# An antibody Fv against a 3'-5' exonuclease domain-containing protein

The target, from an Acidobacteriota bacterium: MEVTVVRSVEDSREALAQLMNATILGCDTETSGLHPSSGDLLSLQFSDGSYHVLVPVSEGISPLLFAEVFEDLAVTKVFHNARFDLGFLAAADVAVNNIFDTMVAEKVLTKGANQSASLSETLYRYFAIDLDKSKRKRFGRNWNGQWTDDLVEYAMNDVAHLPALMAQQRTWLANLGLEKDYELALLAATG

The starting Fv, with heavy (HC) and light (LC) chains each numbered sequentially: VH: QVQLQESGPGLVKPSQTLSLSCTVSGGSVTAPREVWSWIRQYPGKGLEWIGYIFSNGNTFYNPSLKSRITISQHTSENQFSLKLNSVTVADTAVYYCARNEKPNGLPPYFDIWGQGTMVTVSS VL: QSVLTQPPSASGSPGQSVTISCTGTSSDGGNVNFPSWYQHHPGKAPKLIISEDDKRPSGVPDRFSGSKSGNTASLTVSGLQAEDEAEYYCSSLVGPFIWVFGGGTKLTVL

Folding the sequences together gives this model.
């Protein structure tokens, strides 16, 4: 997978221009903890399924350089468990509009048939994609903040499949008449 | 190509656990992109999907049966199994194992089936 | 509760066409979703003959065709042959990966 890593303000302008062309944009963050009060935002990840961007916030690239795409109502931002990411983004003064949450959608759609709502189980069920979980703990307090090629690939695997997952889930929500149930569940999860 | 064969007891007493195995030949129970299933057919009635096990061992159960079922993978024997707890006469059925092909994000269909094994629940 | 209703029987003479219906009923407003059809000869394994509304798996004769309109899926068997005498089951999804089946239709070739 080829990933654009933003290293400068000029890199950010080029990446943002491409991301603003998306109608569906997978979004994710990496953090040093579970809460914005005690952890730091380490990166932003974006993918439309073909174009993949990592923003290394831990290396000094401001997340505010991407505020425009987060705020754009014409771009649907796709998260898995958006409440978590929104907390860290809000602490960085980034507002997000027009959200789709694949975890909320999956809970509505499976009616308890799945054993968990985790992204890894969900992606494996829909696409037979087996996410590598071995590097998850590397973003703890002992991490040096440097984004190696391996860590970039690891972080992008979570987000790269979100647009395709949303497409499947939206088709199902429409076919089953569950769109209103999903909207109510999304408000409860993110409100 | 891939063939499936069910095995287990034909008679089970009420309140006991029904245990069945499915042997996979011409393929592997851990083959990626494949999903392994249990389905049953009631006497003179239609079919009911019971649950899946994926090649990585994750499971996905019919919500109406979830509290009573366990599906397990036995990779060394190239098998997967069904346990159904606390059976009653209503669990009398022909039990099938099946493979689901997962083409490219579409729902899995039951493309290969075993011949089925009759299980009677009776005192 | 979602229920799939099929006629319990259907019949036709060799060379004719027969259509088997599968109608979804739901108090929740659901339609038949991703209908598929299975052929079952007594004593043999069931066989998938139609997937994704109207797709035939490799090896299924083109005289089998599927269609869907609203809450009804249909299987048409044209040019009936003696080996087509079997039970036919439709299925529908009521959630991702959650299948329900119809009660089956016994097709007799006269």
């Amino acid at each position: 997978m080829e990933v654009t890593v933003v290293r400068s303000v000029e890199d950010s302008r080029e990446a943002l221009a491409q991301l603003m062309n998306a109608t569906i944009l997978g979004c994710d963050t990496e953090t040093s903890g579970l809460h914005p009060s005690s952890g730091d935002l380490l990166s932003l990840q974006f993918s439309d399924g073909s174009y993949h961007v990592l923003v290394p916030v831990s290396e000094g690239i401001s997340p505010l350089l991407f505020a425009e795409v987060f705020e754009d109502l014409a771009v649907t931002k796709v998260f898995h468990n958006a409440r978590f990411d929104l907390g860290f983004l809000a602490a960085a003064d980034v507002a997000v509009n027009n959200i789709f949450d694949t975890m909320v959608a999956e809970k509505v759609l499976t009616k308890g048939a799945n054993q968990s709502a985790s992204l890894s189980e969900t992606l494996y069920r829909y696409f037979a994609i087996d996410l590598d979980k071995s590097k998850r703990k590397r973003f703890g307090r002992n991490w040096n903040g440097q984004w190696t090629d391996d860590l970039v690939e690891y972080a992008m695997n979570d987000v790269a499949h979100l647009p395709a997952l949303m497409a499947q889930q939206r088709t199902w929500l429409a076919n089953l008449g569950l769109e209103k149930d999903y909207e109510l569940a999304l408000l409860a999860a993110t409100g | 190509q891939v063939q499936l064969q069910e095995s287990g007891p034909g008679l089970v007493k009420p309140s006991q656990t029904l245990s069945l195995s499915c042997t996979v030949s011409g393929g592997s129970v851990t083959a990626p992109r494949e999903v392994w299933s249990w389905i049953r057919q009631y006497p003179g009635k239609g079919l009911e999907w019971i649950g899946y096990i994926f090649s990585n061992g994750n499971t996905f159960y019919n919500p109406s049966l979830k509290s009573r079922i366990t599906i397990s993978q036995h990779t060394s024997e190239n098998q997967f199994s069904l346990k159904l707890n606390s059976v009653t006469v209503a669990d009398t059925a022909v039990y099938y194992c099946a493979r689901n092909e997962k083409p490219n994000g579409l729902p899995p269909y039951f493309d290969i089936w075993g011949q089925g094994t009759m299980v009677t629940v009776s005192s | 509760q979602s229920v799939l209703t099929q006629p319990p029987s259907a019949s036709g003479s060799p060379g004719q066409s027969v259509t088997i219906s599968c109608t979804g009923t739901s108090s929740d407003g659901g339609n038949v979703n991703f209908p598929s059809w299975y052929q079952h000869h007594p004593g043999k394994a069931p066989k998938l003959i139609i997937s994704e509304d109207d797709k035939r798996p490799s090896g299924v004769p083109d005289r089998f065709s599927g269609s869907k309109s609203g809450n009804t899926a249909s299987l048409t068997v044209s040019g009936l042959q003696a080996e087509d005498e079997a039970e036919y089951y439709c299925s529908s999804l009521v959630g991702p990966f959650i299948w329900v089946f119809g009660g089956g239709t016994k097709l007799t070739v006269l």

Every structure and binding outcome here is a prediction, and nothing has been measured.

## CDR-H1 and CDR-H2

Q: HC P32 has no steady target contact, while HC F60 rests against target T110, A113, N114 and R125. Does HC P32R + F60I damage the interface?

A: Yes, predicted binding suffers, so the start remains the working design. HC R32 forms a salt bridge with target D130 and hydrogen-bonds to the A128 backbone, while HC I60 meets target Q115 and R125. Neither mutation can be blamed alone.

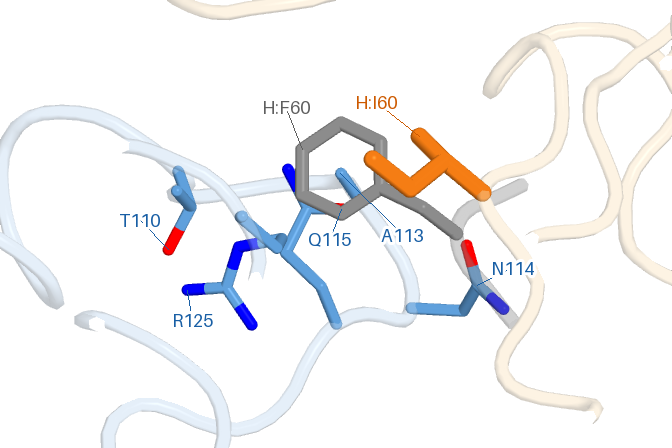
HC F60I near target A113, Q115 and R125, with the old side chain gray, the new one orange and the target blue. Throughout, dashed lines are the polar contacts of just the one model drawn; the text follows the consensus of the predictions, so the two can differ.

Q: HC S55 hydrogen-bonds to target Y124, and HC N58 lies against target E121. Does HC S55G + N58Q strengthen or weaken the complex?

A: It strengthens the modelled complex, and both mutations enter the working design. HC G55 only grazes Y124, while HC Q58 hydrogen-bonds to target R125 and the E121 backbone. Glutamine's extra reach may suit this helix, though the glycine could also contribute.

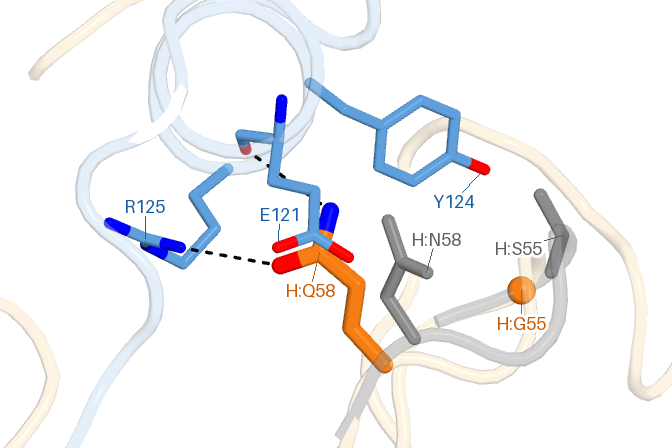
HC S55G + N58Q beside target E121, Y124 and R125.

Q: HC F54 sits against target Y124 and R125. How would HC F54H change the interaction?

A: It is predicted to weaken it, so F54 stays. Histidine touches the same residues, and the contacts leave the loss unexplained.

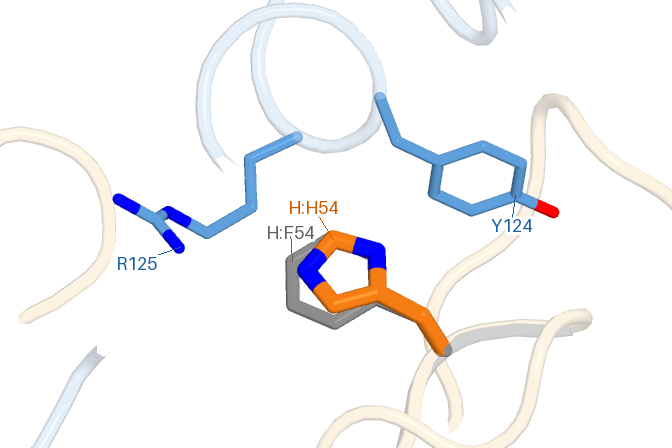
HC F54H beside target Y124 and R125.

## The light chain and neighbouring CDR-H2

Q: HC F60 now touches target A113 and Q115, and LC F97, in CDR-L3, lies against target R125 and Y126. Does HC F60H + LC F97N damage the interface?

A: Yes, predicted binding suffers greatly, and the variant is dropped. It cannot be placed reliably on the target. Trading two hydrophobic rings for polar groups plausibly costs packing.

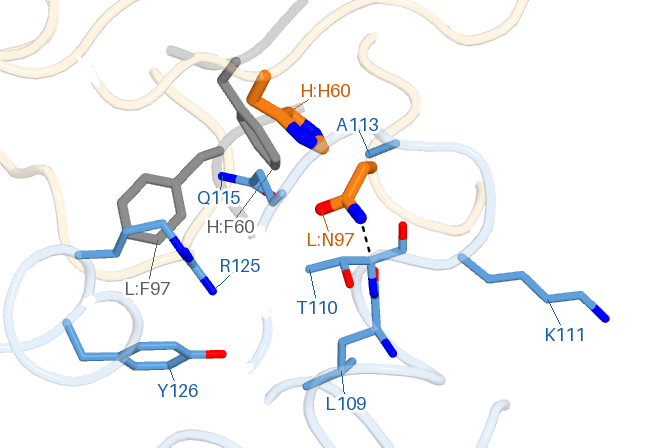
HC F60H + LC F97N near target A113, Q115, R125 and Y126.

Q: At those same phenylalanines, does HC F60K + LC F97S strengthen or weaken the complex?

A: It sharply weakens the modelled complex, again leaving no trustworthy arrangement, so both rings stay. At least one position probably needs a nonpolar side chain, but these pairs cannot say which.

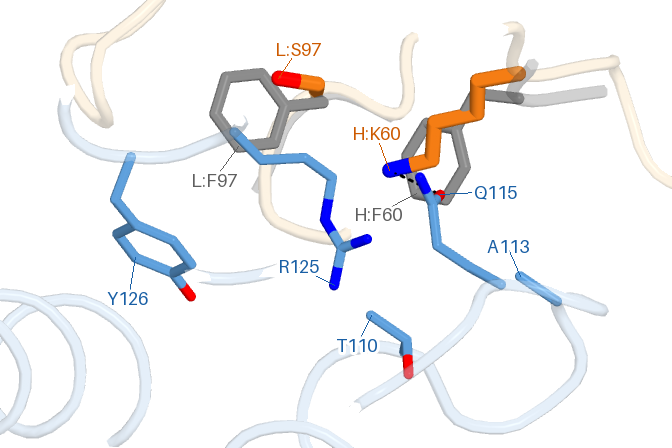
HC F60K + LC F97S near target A113, Q115, R125 and Y126.

Q: LC P57, in CDR-L2, makes no lasting contact, while LC L93, in CDR-L3, leans on target W172. How would LC P57A + L93Y change the interaction?

A: Little change is predicted, and neither mutation is kept. LC A57 makes no steady contact either, and LC Y93 still meets W172, suggesting room for a larger side chain.

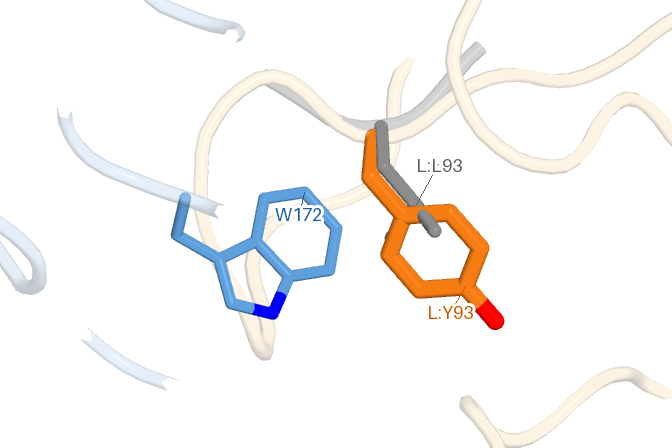
LC L93Y beside target W172.

## Around target Y124 and Y126

Q: Return to HC F54, which touches target Y124 and R125. Does HC F54D damage the interface?

A: No, predicted binding holds, though the variant is not adopted. Aspartate keeps only the Y124 contact, HC N56 loses its backbone hydrogen bond to Y124, and contacts shift around HC F60 and Y61. The ring appears dispensable, but why aspartate fares better than histidine is unclear.

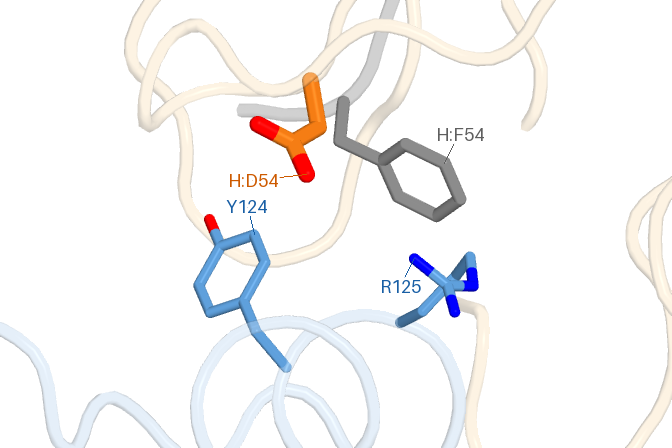
HC F54D beside target Y124 and R125.

Q: HC Q58 hydrogen-bonds to target R125 and the E121 backbone. Does HC Q58R strengthen or weaken the complex?

A: It weakens the modelled complex, so Q58 stays. Arginine gains salt bridges with target E121 and D130, but glutamine's hydrogen bonds disappear, as does the HC N56 backbone bond. A neutral amide, able to both donate and accept, may fit better beside positively charged R125.

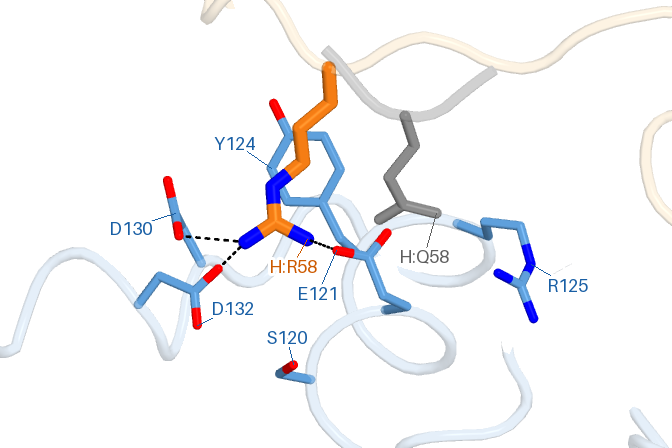
HC Q58R among target E121, Y124, R125 and D130.

Q: HC P103, in CDR-H3, has no stable contact with the target. How would HC P103F change the interaction?

A: It is expected to leave it about the same, and proline stays. Phenylalanine finds no steady partner either, which probably explains why the added bulk brings nothing.

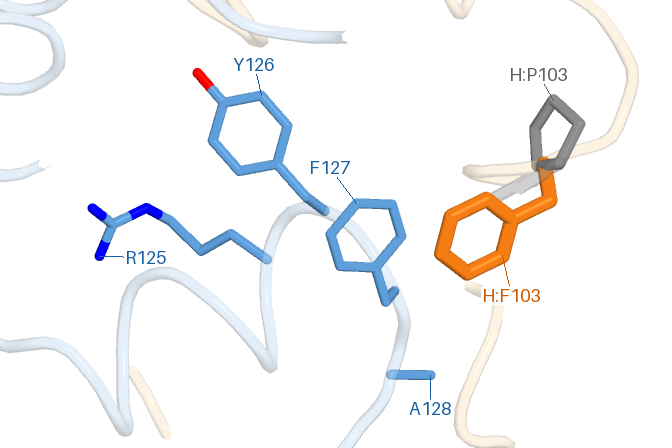
HC P103F with target R125, Y126, F127 and A128.

Q: HC N56 lies against target Y124 and hydrogen-bonds to it through its own backbone, while HC F60 touches target A113 and Q115. Does HC N56V + F60Y damage the interface?

A: Yes, predicted binding suffers badly, and the pair is discarded. With no dependable placement, contacts cannot show whether the branched valine, the added hydroxyl or both are responsible.

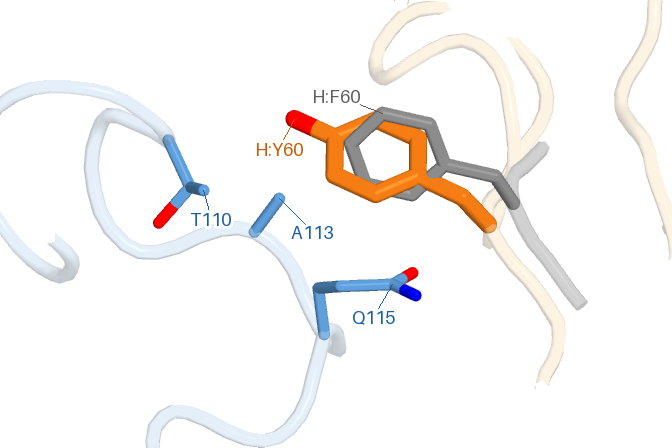
HC F60Y near target T110, A113 and Q115.

Q: HC G55 brushes target Y124, and LC P96 nestles among target L109, Y126 and W172. Does HC G55S + LC P96D strengthen or weaken the complex?

A: It greatly weakens the modelled complex and is not kept. No reliable binding geometry emerges. Serine merely restores the starting residue, so a charge in that hydrophobic patch is the likelier cause, although it is not tested alone.

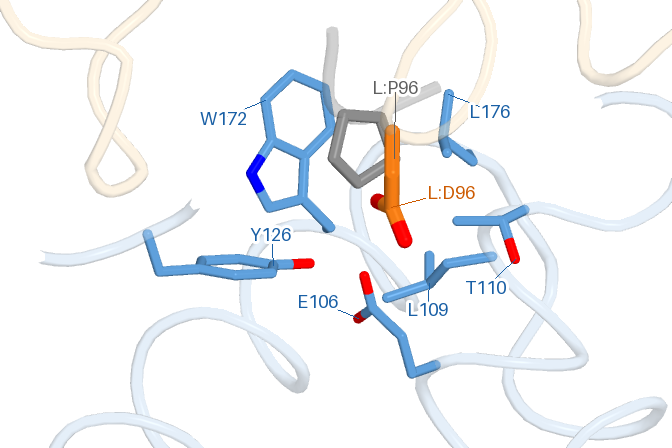
LC P96D, laid onto the earlier design's pose, near target L109, Y126 and W172.

## The target loop around N114

Q: HC F60 still rests on target A113 and Q115. How would HC F60I alone change the interaction?

A: It is predicted to strengthen it, and I60 joins the working design. Isoleucine touches Q115, and the backbones of HC T59 and Y61 gain hydrogen bonds to target N114. The smaller hydrophobic side chain may let the loops settle together. Its earlier setback could reflect either HC P32R or the different residues then at HC 55 and 58.

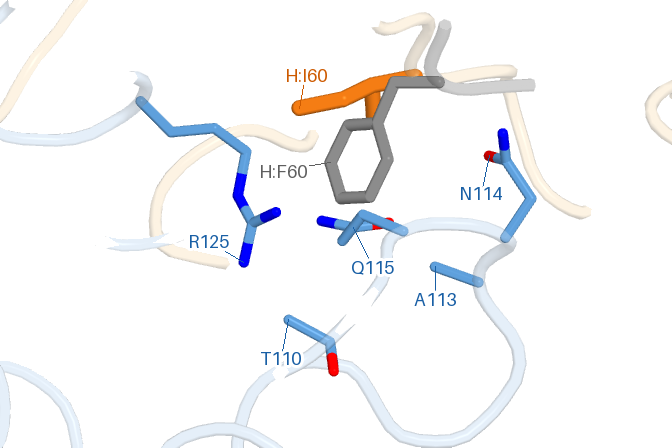
HC F60I near target A113, N114, Q115 and R125.

Q: With HC I60 against target Q115, does HC I60H damage the interface?

A: Yes, predicted binding falls steeply, so I60 stays. Histidine still meets Q115, but HC T59 loses its backbone bond to target N114, and HC Y61 its packing there. A polar ring seems to support this loop pairing poorly.

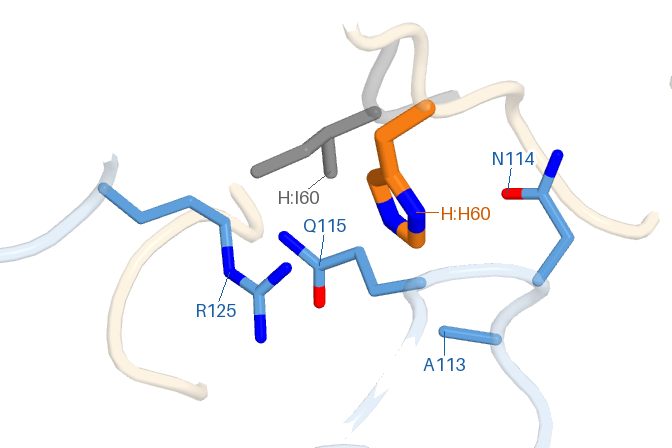
HC I60H near target A113, N114, Q115 and R125.

## The target helices bearing Y124 and W172

Q: HC K102, in CDR-H3, skims target Y124, R125 and A128, while LC L93 touches target W172. Does HC K102G + LC L93H strengthen or weaken the complex?

A: It does neither in the prediction, and the working design stands. HC G102 has no steady contact, and LC H93 keeps W172. The lysine apparently adds little, and LC 93 again looks tolerant.

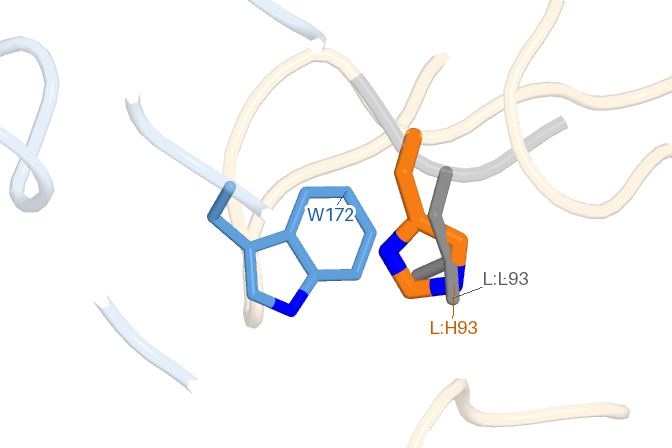
LC L93H beside target W172.

Q: HC N56 retains its packing and backbone hydrogen bond with target Y124. How would HC N56V alone change the interaction?

A: It is expected to weaken it, so N56 stays. Valine touches Y124 without the bond, and HC F54 loses target R125. Branching may distort the loop, since the same bond disappears with HC F54D at no net cost.

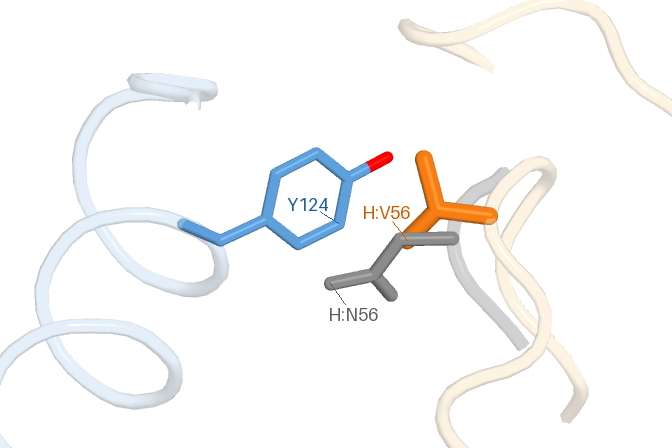
HC N56V beside target Y124.

Q: HC P107, in CDR-H3, now lacks a steady contact, and LC G95, in CDR-L3, lightly touches target W172 and L176. Does HC P107N + LC G95R damage the interface?

A: No, predicted binding holds, but the pair is not carried forward. HC N107 finds no lasting partner. LC R95 hydrogen-bonds to the target L109 backbone while LC P96 loses target Y126, so gain and loss may cancel.

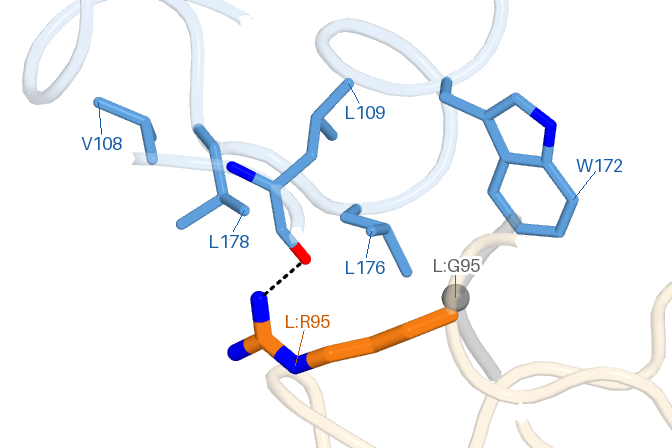
LC G95R near target L109, W172 and L176.

## The whole interface

The best design carries HC S55G + N58Q + F60I: VH: QVQLQESGPGLVKPSQTLSLSCTVSGGSVTAPREVWSWIRQYPGKGLEWIGYIFGNGQTIYNPSLKSRITISQHTSENQFSLKLNSVTVADTAVYYCARNEKPNGLPPYFDIWGQGTMVTVSS VL: QSVLTQPPSASGSPGQSVTISCTGTSSDGGNVNFPSWYQHHPGKAPKLIISEDDKRPSGVPDRFSGSKSGNTASLTVSGLQAEDEAEYYCSSLVGPFIWVFGGGTKLTVL

It is predicted to bind far better than the start, with moderate confidence in its modelled interface.

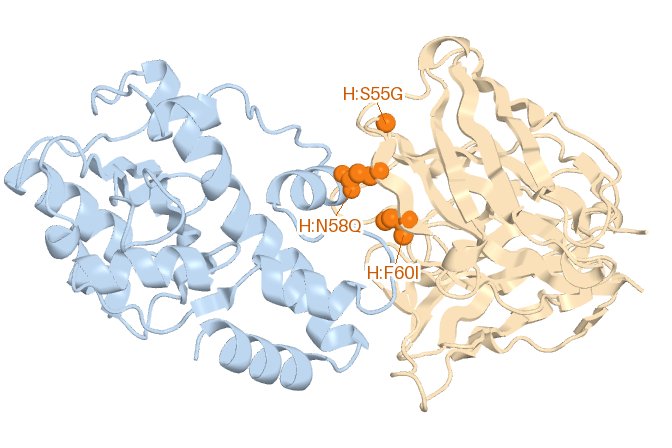
The final complex, with the target pale blue, the binder pale orange and the side chains changed from the start as orange spheres.

The predictions favor a CDR-H2 that engages both the target helix around Y124 and the loop around N114. That means asparagine at HC 56, glutamine at HC 58 alongside glycine at HC 55, and a compact hydrophobic isoleucine at HC 60, whose neighbours bond to N114 through their backbones. They also favor keeping nonpolar LC P96 and F97 against target L109, R125, Y126 and W172, though that evidence comes from paired mutations. LC 93 appears to accept leucine, tyrosine or histidine.

The predictions argue against histidine at HC 54 or 60, valine at HC 56, arginine at HC 58 and, less certainly, polar replacements at LC 96 and 97. New salt bridges alone are a poor guide here: both variants that reach target D130 lose predicted binding, while both improvements add hydrogen bonds from uncharged binder residues.